# Side-chain replacements in an antibody Fv against a DUF6922 protein

The target is a DUF6922 domain-containing protein from Ignavibacteria.

Target sequence: MNKLSEKQKKYFWDCNFDELNFEDHKKFILIRLLTFADFEGIKFILKNYSAKEVNDYINSKGAMTLTHNNLCFWQKLTKYDELWEK

Starting Fv, numbered sequentially along each chain: VH: EVQLQQSGAELVKPGASVKISCKASGYTSTINRINWVKQSRGKSLEWIGYISASKGDTNYNQRFKGKATLTVDKSSSTAYIQLNSLTSEDSAVYYCARLTLDSDDPKYYWGQGTSVTVSS VL: DIVMTQTTSSLSASLGDRVTISCRASQDNKILINWYQQKPDGTVKLLLYYTSSLFSGVPSRFSGSGSGTDYSLTISNLEPEDIATYYCQQFDDDKYTFGGGTKLEIK

Here is the predicted structure of the unmutated complex.
């Protein structure tokens, strides 16, 4: 049920990680992982989110919160359908 | 929009106790930590501790164990810090800070600060 | 515990200048650095998190960099509202530590 593990704790410096639940806080978790964009976070996003969910964020608020290079990276990544297959 | 409103300035005598409130307006999430920070005049920020908004679990900086007690009232979205056995070294501005979750736009706010002056 | 050191306590610069504020950690625990701005009236806000990620609503003239033990905040094209004290902060093992602060004044 909760897809989060100790590997994701570093992204959440300002909340109680033990109370963070993937299903209840899915969008907040996505925002933090997209912003940090390390290898572990990228793997988590590809496994647990759809390209549509990522694309919806980057086309709404992502342009104002993500760096240019980070935004370009995710825009490109959402176009590779085979990466998002479960 | 969420703002953090802290209670007003306190002028107290040595040995007394004081309790400072920090109230969030608008929606806040139960996963949040409410951090408390001390700043003596002309000095840097010093982390006191945090309290879990949902469970009330605390984590204190060792320097403040026994000096500070953190509590939370979930029904009013208010966090509290109580400072005991006040001395002139406790004279400072005290801040609260917390994450708030909007669906797409997490925000991190600091309260306006509460001045505590301990005078002889 | 990690100690965060900002060796420059005060800094003067002219409007339009590019300024760099340094922060050093006592050890490399692969820490994440936040930067805060405190205005003269005491108002505090988060500028950057994850060392270089710009918090929502913060002007792009602010940037951050660093790794290991050495971190910096850069302000390009300095503006009057940038008069403030800047604090770095680390988070490690559920503990928070602030640097001593760097006060920025504009000539």
């Amino acid at each position: 049920m909760n897809k989060l593990s100790e590997k994701q704790k570093k992204y959440f410096w300002d909340c109680n990680f033990d109370e963070l639940n993937f299903e209840d806080h899915k969008k907040f978790i996505l925002i933090r992982l997209l912003t940090f964009a390390d290898f572990e976070g990228i793997k988590f996003i590809l496994k647990n989110y759809s390209a549509k969910e990522v694309n919806d964020y980057i086309n709404s608020k992502g342009a104002m919160t993500l760096t240019h290079n980070n935004l370009c990276f995710w825009q490109k990544l959402t176009k590779y359908d085979e990466l998002w297959e479960k | 929009e969420v703002q953090l409103q802290q209670s007003g300035a306190e002028l107290v005598k040595p040995g007394a106790s004081v309790k400072i409130s920090c109230k969030a307006s608008g929606y806040t999430s139960t996963i949040n930590r409410i951090n408390w920070v001390k700043q003596s005049r002309g000095k840097s920020l010093e982390w006191i501790g945090y309290i879990s908004a949902s469970k009330g679990d605390t984590n204190y900086n060792q320097r403040f164990k026994g000096k500070a007690t953190l509590t939370v009232d979930k029904s009013s979205s208010t966090a509290y810090i109580q400072l005991n056995s006040l001395t002139s070294e406790d004279s400072a501005v005290y801040y609260c800070a917390r994450l708030t979750l909007d669906s797409d736009d997490p925000k991190y706010y600091w309260g306006q600060g509460t001045s505590v002056t301990v005078s002889s | 515990d990690i100690v965060m050191t900002q060796t420059t306590s005060s800094l003067s610069a002219s409007l339009g200048d590019r300024v760099t504020i340094s922060c050093r950690a006592s050890q490399d625990n692969k820490i994440l650095i936040n930067w805060y701005q405190q205005k003269p009236d005491g108002t505090v806000k988060l500028l950057l998190y994850y060392t270089s990620s710009l918090f929502s609503g913060v002007p792009s003239r602010f940037s951050g960099s660093g790794s290991g033990t050495d971190y910096s905040l850069t302000i390009s094209n300095l503006e009057p509202e940038d008069i403030a004290t800047y604090y770095c902060q680390q988070f490690d093992d559920d503990k928070y530590t602030f640097g001593g602060g760097t006060k920025l004044e504009i000539k």

All structures and binding outcomes described here are computed rather than measured.

## 1. Heavy-chain positions 33 and 103

Carrying heavy-chain R to L at position 33 and S to D at position 103, the binder is predicted to be weaker than the starting design. In CDR-H1, R33 lies against target C15 and hydrogen-bonds to target N16, a bond that leucine's side chain cannot make. S103, in CDR-H3, has no lasting contact. The variant cannot be placed reliably on the target, so the cause is uncertain.

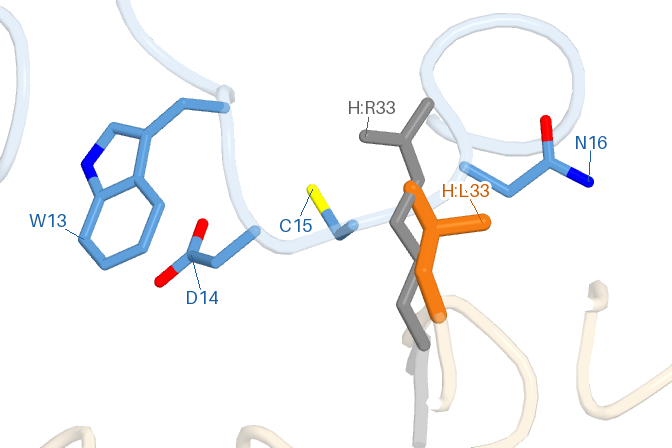
Heavy-chain R to L at position 33 near target W13, D14, C15 and N16, with the old side chain gray, the new one orange and target residues blue. Throughout, dashed lines are the polar contacts of just the one model drawn; the text follows the consensus of the predictions, so the two can differ.

## 2. Heavy-chain position 102 and light-chain position 53

The effect of heavy-chain D to S at position 102 and light-chain S to N at position 53 is that predicted binding gets much weaker. D102, in CDR-H3, has no persistent contact, and S53, in CDR-L2, only grazes target T35. No dependable bound structure emerges, and the original contacts do not explain the loss.

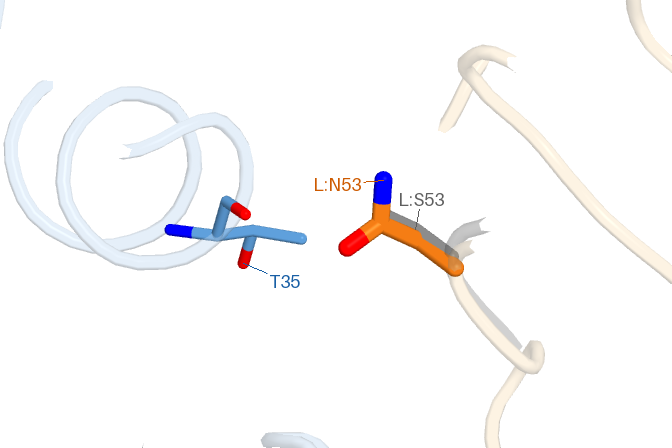
Light-chain S to N at position 53 beside target T35, overlaid on the earlier design's pose.

## 3. Heavy-chain position 33 and light-chain position 91

The predicted outcome of heavy-chain R to K at position 33 and light-chain F to D at position 91 is a loss of binding. Lysine keeps the charge but lacks arginine's broad hydrogen-bonding group. Aspartate puts a charge where F91, in CDR-L3, rests on target W13. Either could hurt, though the variant's position is unresolved.

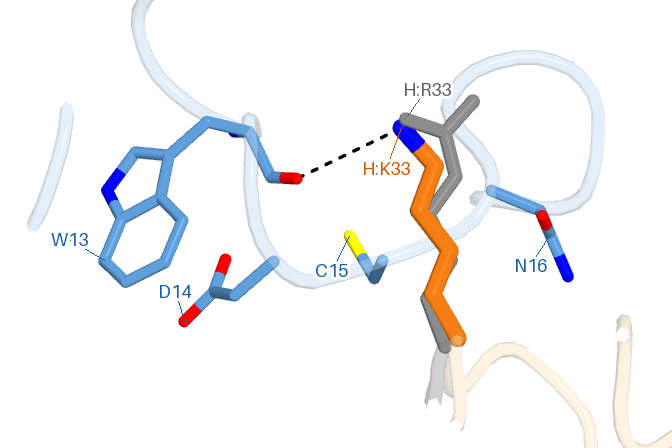
Heavy-chain R to K at position 33 near target W13, D14, C15 and N16.

## 4. Heavy-chain positions 50 and 101 and light-chain position 94

Carrying heavy-chain Y to E at position 50 and L to I at position 101, with light-chain D to E at position 94, the binder is expected to be far weaker. Originally, Y50 (CDR-H2) brushes target N16, L101 (CDR-H3) meets target F28, and D94 (CDR-L3) forms a salt bridge with target K9. Losing the aromatic ring is the largest chemical change, but without a trustworthy complex no replacement can be singled out.

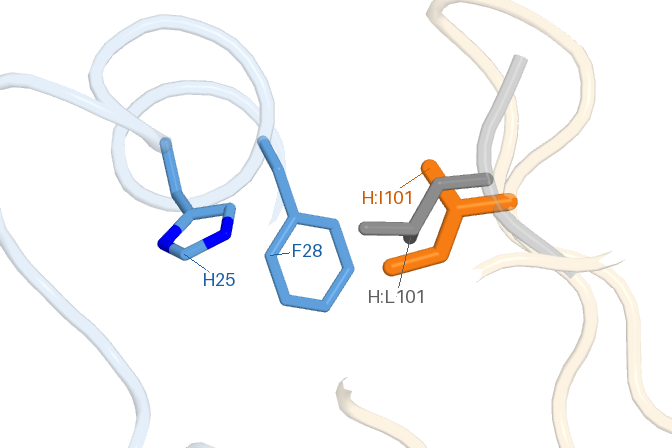
Heavy-chain L to I at position 101 near target H25 and F28.

## 5. Light-chain positions 49 and 50

The effect of light-chain Y to W at position 49 and Y to Q at position 50 is that modelled binding gets much weaker. Framework Y49 contacts target W13 and T35. Y50, in CDR-L2, covers target Y11, T35 and F36 and hydrogen-bonds to the Y11 backbone. The new arrangement is uncertain, but a bulkier ring and a flexible amide plausibly fit this aromatic surface poorly.

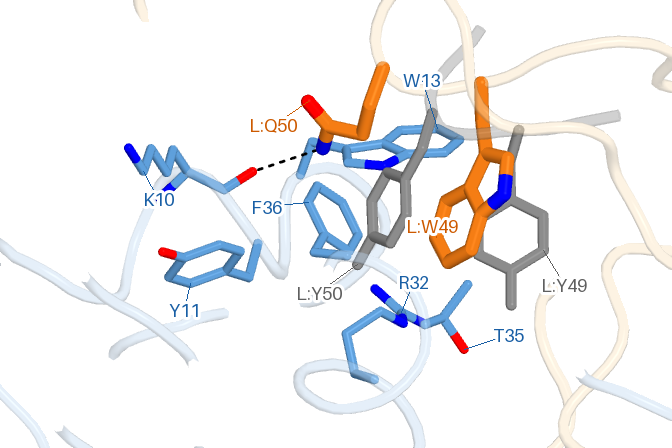
Light-chain Y to W at position 49 and Y to Q at position 50 near target Y11, W13, T35 and F36.

## 6. Heavy-chain positions 32, 52 and 104

The expected outcome of heavy-chain N to Y at position 32, S to G at position 52 and D to K at position 104 is a loss of binding. N32 (CDR-H1) skims target N16, while S52 (CDR-H2) hydrogen-bonds to it through a hydroxyl that glycine lacks. D104 (CDR-H3) pairs with target K27 and lies against target K61, so lysine may be repelled. No reliable structure is available to check this.

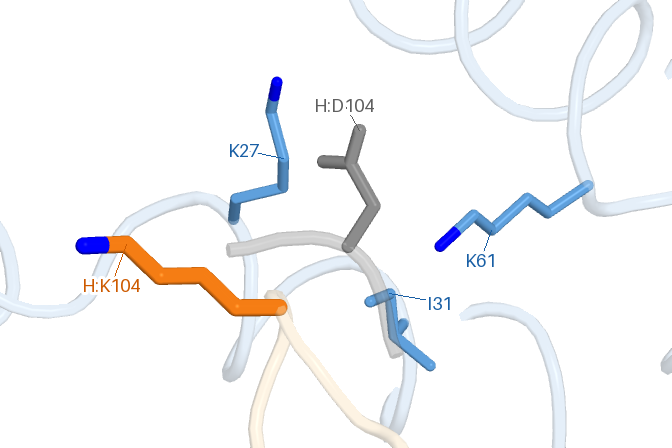
Heavy-chain D to K at position 104 near target K27, I31 and K61, overlaid on the earlier design's pose.

## 7. Heavy-chain position 103 and light-chain position 91

Carrying heavy-chain S to D at position 103 and light-chain F to Y at position 91, the binder is predicted to be much stronger than the starting design. D103 stays clear of the target, Y91 keeps a ring against target W13, and light-chain Y50 now also reaches target R32. These modest changes do not explain so large a gain. Both replacements are carried forward in the best design so far.

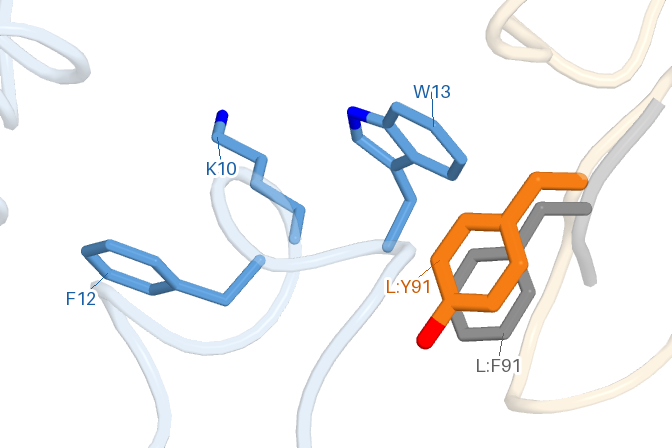
Light-chain F to Y at position 91 near target K10, F12 and W13.

## 8. Heavy-chain position 106 and light-chain position 53

The effect of heavy-chain P to S at position 106 and light-chain S to N at position 53 is that predicted binding becomes far weaker than in the best design so far. P106, in CDR-H3, sits against target F28, while S53 only just meets target T35. Serine may loosen the loop and remove nonpolar surface, although the variant has no well-defined placement.

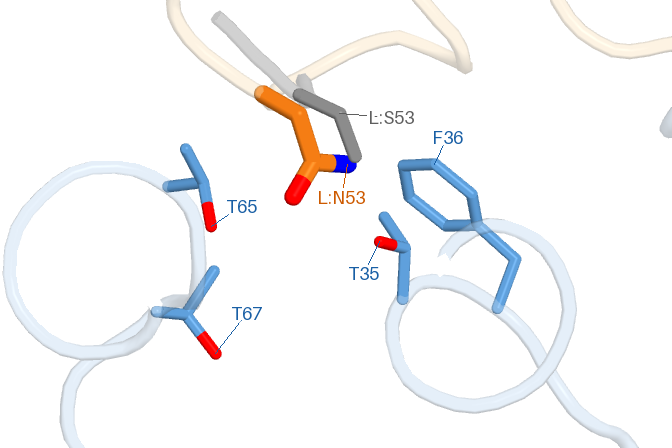
Light-chain S to N at position 53 near target T35, F36, T65 and T67.

## 9. Heavy-chain positions 32 and 102

The predicted outcome of heavy-chain N to A at position 32 and D to S at position 102 is a gain in binding. The backbone hydrogen bond from N32 to target N16 gives way to light contact between A32 and target D14 and C15. Heavy-chain R33 gains a backbone-to-backbone hydrogen bond with D14, though it stops packing against N16, and heavy-chain I31 leaves target L20.

A smaller side chain may let CDR-H1 settle along this target loop. S102 remains out of contact but could contribute indirectly. Both replacements are kept.

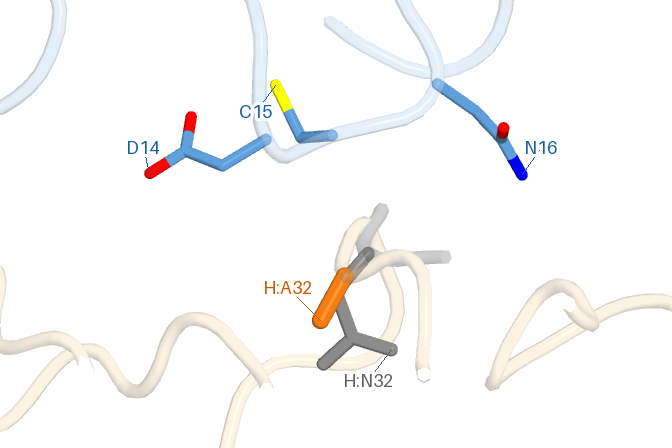
Heavy-chain N to A at position 32 near target D14, C15 and N16.

## 10. Heavy-chain positions 50 and 99

Carrying heavy-chain Y to F at position 50 and L to Y at position 99, the binder is expected to be far weaker than the best design so far. F50 still grazes target N16, and Y99, in CDR-H3, retains leucine's contacts with target D14 and F28. Heavy-chain D104 gains contact with target K61, but heavy-chain P106 loses target F28 and I31. The larger ring at 99 may push the loop off this helix.

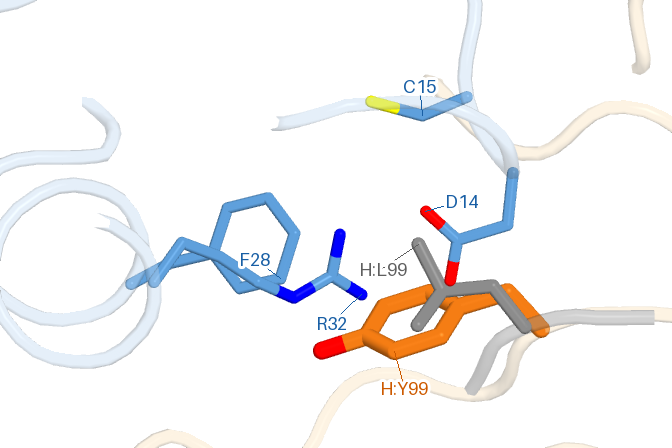
Heavy-chain L to Y at position 99 near target D14, C15, F28 and R32.

## 11. Heavy-chain position 52 and light-chain position 34

The effect of heavy-chain S to E at position 52 and light-chain N to W at position 34 is that computed binding gets much weaker. S52 hydrogen-bonds to target N16 and E19, whereas E52 keeps only N16 and brings negative charge near E19. W34, in CDR-L1, contacts target W13 as asparagine does, with much more bulk.

Heavy-chain R33 loses its bond to N16 and approaches the like-charged target K9, and light-chain L32 leaves target F36. These changes apparently outweigh a new salt bridge from heavy-chain K55 to E19 and contact between light-chain Y91 and target K10.

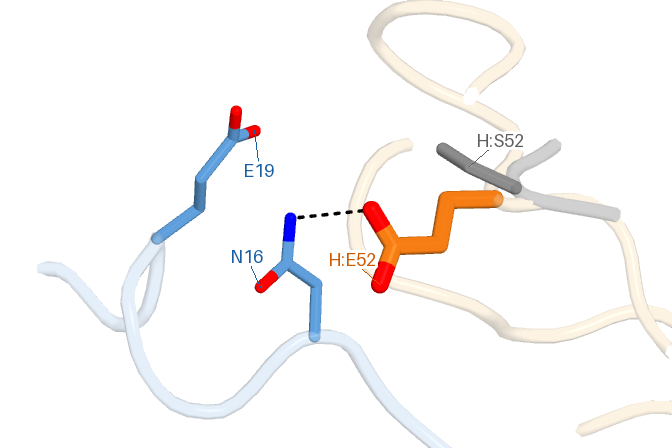
Heavy-chain S to E at position 52 near target N16 and E19.

## 12. Heavy-chain position 106 and light-chain position 53

The expected outcome of heavy-chain P to S at position 106 and light-chain S to N at position 53, now on the design from trial 9, is a large loss of binding. S106 keeps target F28 but loses proline's contact with target I31. N53 presses more closely on target T35, and light-chain Y49 gains target F36.

However, light-chain L32 leaves F36, and the hydrogen bonds from light-chain Y50 to the target Y11 backbone and from heavy-chain S52 to target E19 disappear. This suggests that the whole Fv shifts.

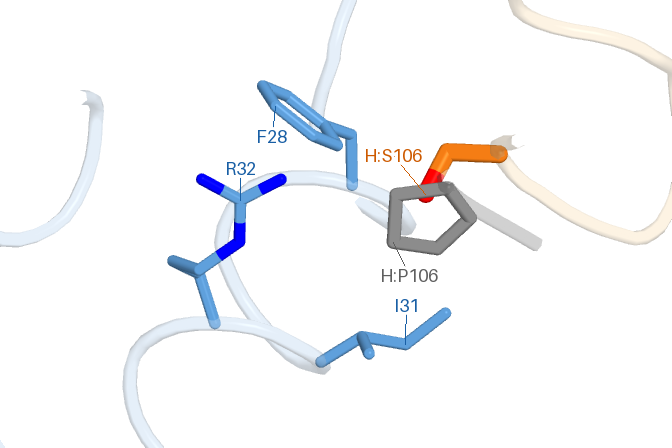
Heavy-chain P to S at position 106 near target F28, I31 and R32.

## 13. Heavy-chain positions 31 and 57 and light-chain position 56

Carrying heavy-chain I to M at position 31 and D to K at position 57, with light-chain S to D at position 56, the binder is predicted to be stronger than the best design so far. M31, in CDR-H1, preserves isoleucine's contacts with target C15, E19, H25 and F28 and its backbone bond to target N16. Its longer side chain also reaches target L20. In CDR-L2, S56 merely brushes target T65, whereas D56 rests against it and forms a salt bridge with target K61.

Position 57, in CDR-H2, has no stable contact before or after. Heavy-chain L101 gains target H25, while heavy-chain K107 comes near the like-charged K61. Fuller packing and the salt bridge may both help, and all three replacements are carried forward.

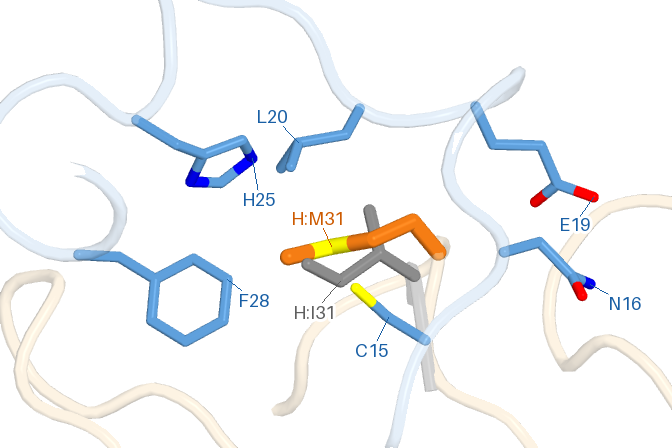
Heavy-chain I to M at position 31 near target C15, N16, E19, L20, H25 and F28.

## 14. Heavy-chain position 32 and light-chain position 93

The effect of heavy-chain A to P at position 32 and light-chain D to F at position 93 is that modelled binding gets far weaker. A32 lightly touches target D14 and C15, and D93, in CDR-L3, has no regular partner. Proline could distort the backbone between heavy-chain M31 and R33, both hydrogen-bonded to the target, but the complex is too uncertain to show this.

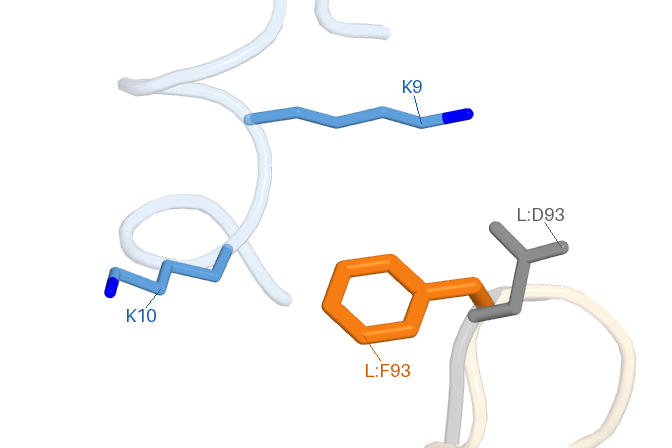
Light-chain D to F at position 93 near target K9 and K10, overlaid on the earlier design's pose.

## 15. Light-chain positions 32 and 91

The predicted outcome of light-chain L to I at position 32 and Y to W at position 91 is a loss of binding. In CDR-L1, I32 gives up leucine's contact with target F36 and only skims target K10. W91 keeps target W13 and adds target K10 and F12. Heavy-chain R33 packs against target N16 again, but heavy-chain L101 and D104 lose target H25. The larger ring's extra contacts seem not to offset these losses.

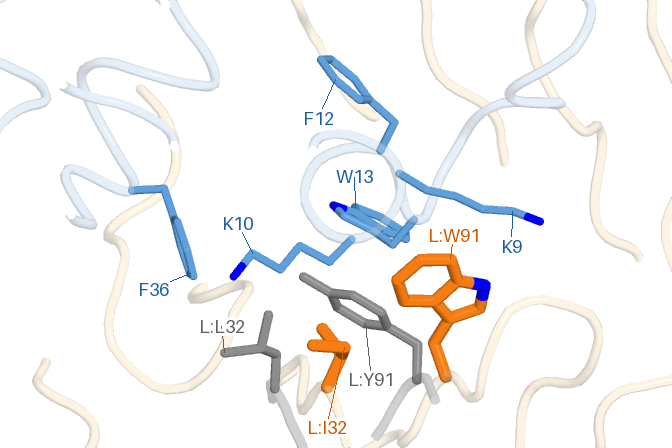
Light-chain L to I at position 32 and Y to W at position 91 near target K10, F12, W13 and F36.

## 16. Light-chain positions 49, 54 and 91

Carrying light-chain Y to T at position 49, L to K at position 54 and Y to F at position 91, the binder is expected to be much weaker. T49 trades tyrosine's packing against target W13 and T35 for a hydrogen bond to W13. In CDR-L2, faint contact with target M64 and T65 moves to T65 and T67 with K54. F91 still meets W13, but heavy-chain L101 and D104 again lose target H25. Removing the ring at 49 is a plausible cause, though it is not tested alone.

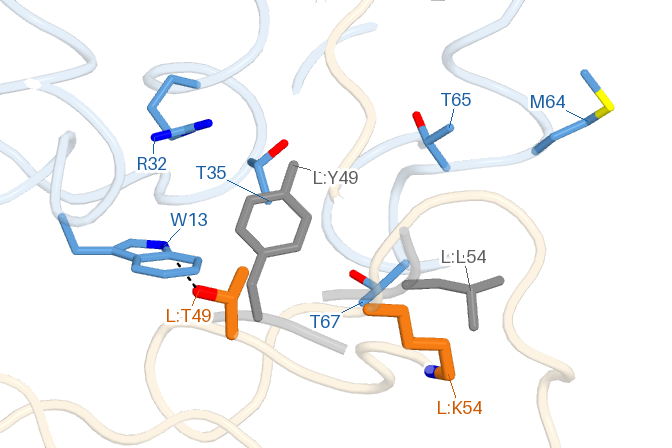
Light-chain Y to T at position 49 and L to K at position 54 near target W13, T35, M64, T65 and T67.

## 17. Heavy-chain positions 33 and 52

The effect of heavy-chain R to K at position 33 and S to R at position 52 is that predicted binding becomes far weaker. R33 lies along target D14 and C15, and both original residues hydrogen-bond to target N16, with S52 also bonding to target E19. No credible bound arrangement is found. Although arginine complements E19 in charge, it may be too long for serine's place.

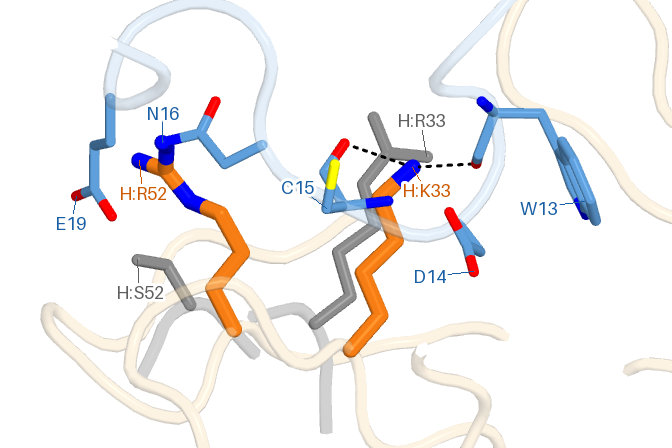
Heavy-chain R to K at position 33 and S to R at position 52 near target D14, C15, N16 and E19.

## 18. Heavy-chain position 104 and light-chain position 56

The expected outcome of heavy-chain D to E at position 104 and light-chain D to S at position 56 is a large loss of binding. In the best design so far, D104 hydrogen-bonds to target H25 and to the backbone of target K27 and F28. E104, longer by a methylene, retains only packing against K27, suggesting that reach matters as well as charge. S56 forfeits the salt bridge with target K61, and heavy-chain L101 leaves H25. Heavy-chain K107 is no longer close to K61, which evidently does not compensate.

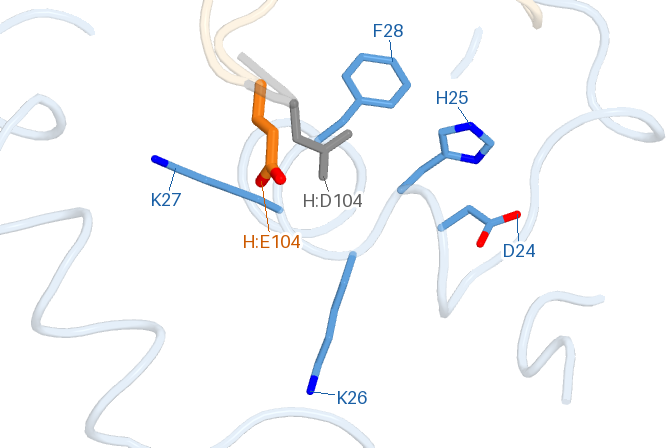
Heavy-chain D to E at position 104 near target D24, H25, K26, K27 and F28.

## The final design and what the target favors

The best design overall comes from trial 13 and is predicted to bind far more strongly than the starting design, with a confidently modelled interface. It carries heavy-chain M31, A32, K57, S102 and D103 and light-chain D56 and Y91.

Final sequence: VH: EVQLQQSGAELVKPGASVKISCKASGYTSTMARINWVKQSRGKSLEWIGYISASKGKTNYNQRFKGKATLTVDKSSSTAYIQLNSLTSEDSAVYYCARLTLSDDDPKYYWGQGTSVTVSS VL: DIVMTQTTSSLSASLGDRVTISCRASQDNKILINWYQQKPDGTVKLLLYYTSSLFDGVPSRFSGSGSGTDYSLTISNLEPEDIATYYCQQYDDDKYTFGGGTKLEIK

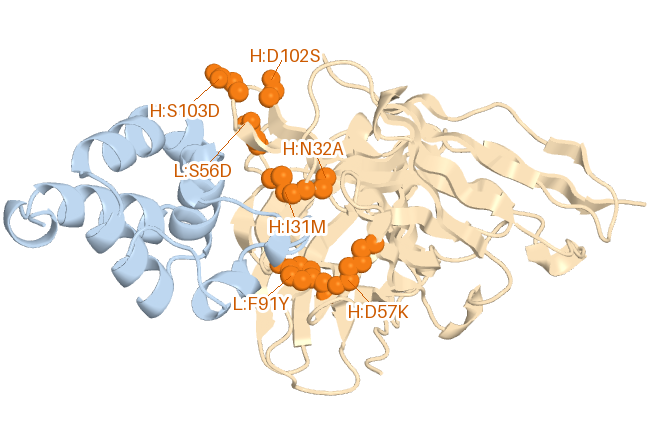
The final complex, with the target pale blue, the binder pale orange and side chains that differ from the start as orange spheres.

Because every trial combines replacements, preferences at single positions are inferences. Around target W13, the predictions favor aromatic packing from light-chain Y49 and Y91 and heavy-chain Y108, with light-chain Y50 and L32 covering target F36. Along the target's D14 to N16 loop and E19, they favor arginine at heavy-chain 33, a small residue at 32 and serine at 52.

Around target F28, the predictions favor nonpolar heavy-chain M31, L99, L101 and P106. Short acidic side chains suit the adjoining surface, with heavy-chain D104 bonding to target H25 and the nearby backbone, and heavy-chain D105 and light-chain D56 pairing with target K61.

The changes to avoid, on these predictions, are removing the rings beside target W13, adding bulk at heavy-chain 52 or 99, replacing heavy-chain R33 or P106, and lengthening or reversing the charge of heavy-chain D104. Proline at heavy-chain 32 and asparagine at light-chain 53 also appear only in designs predicted to bind much more weakly.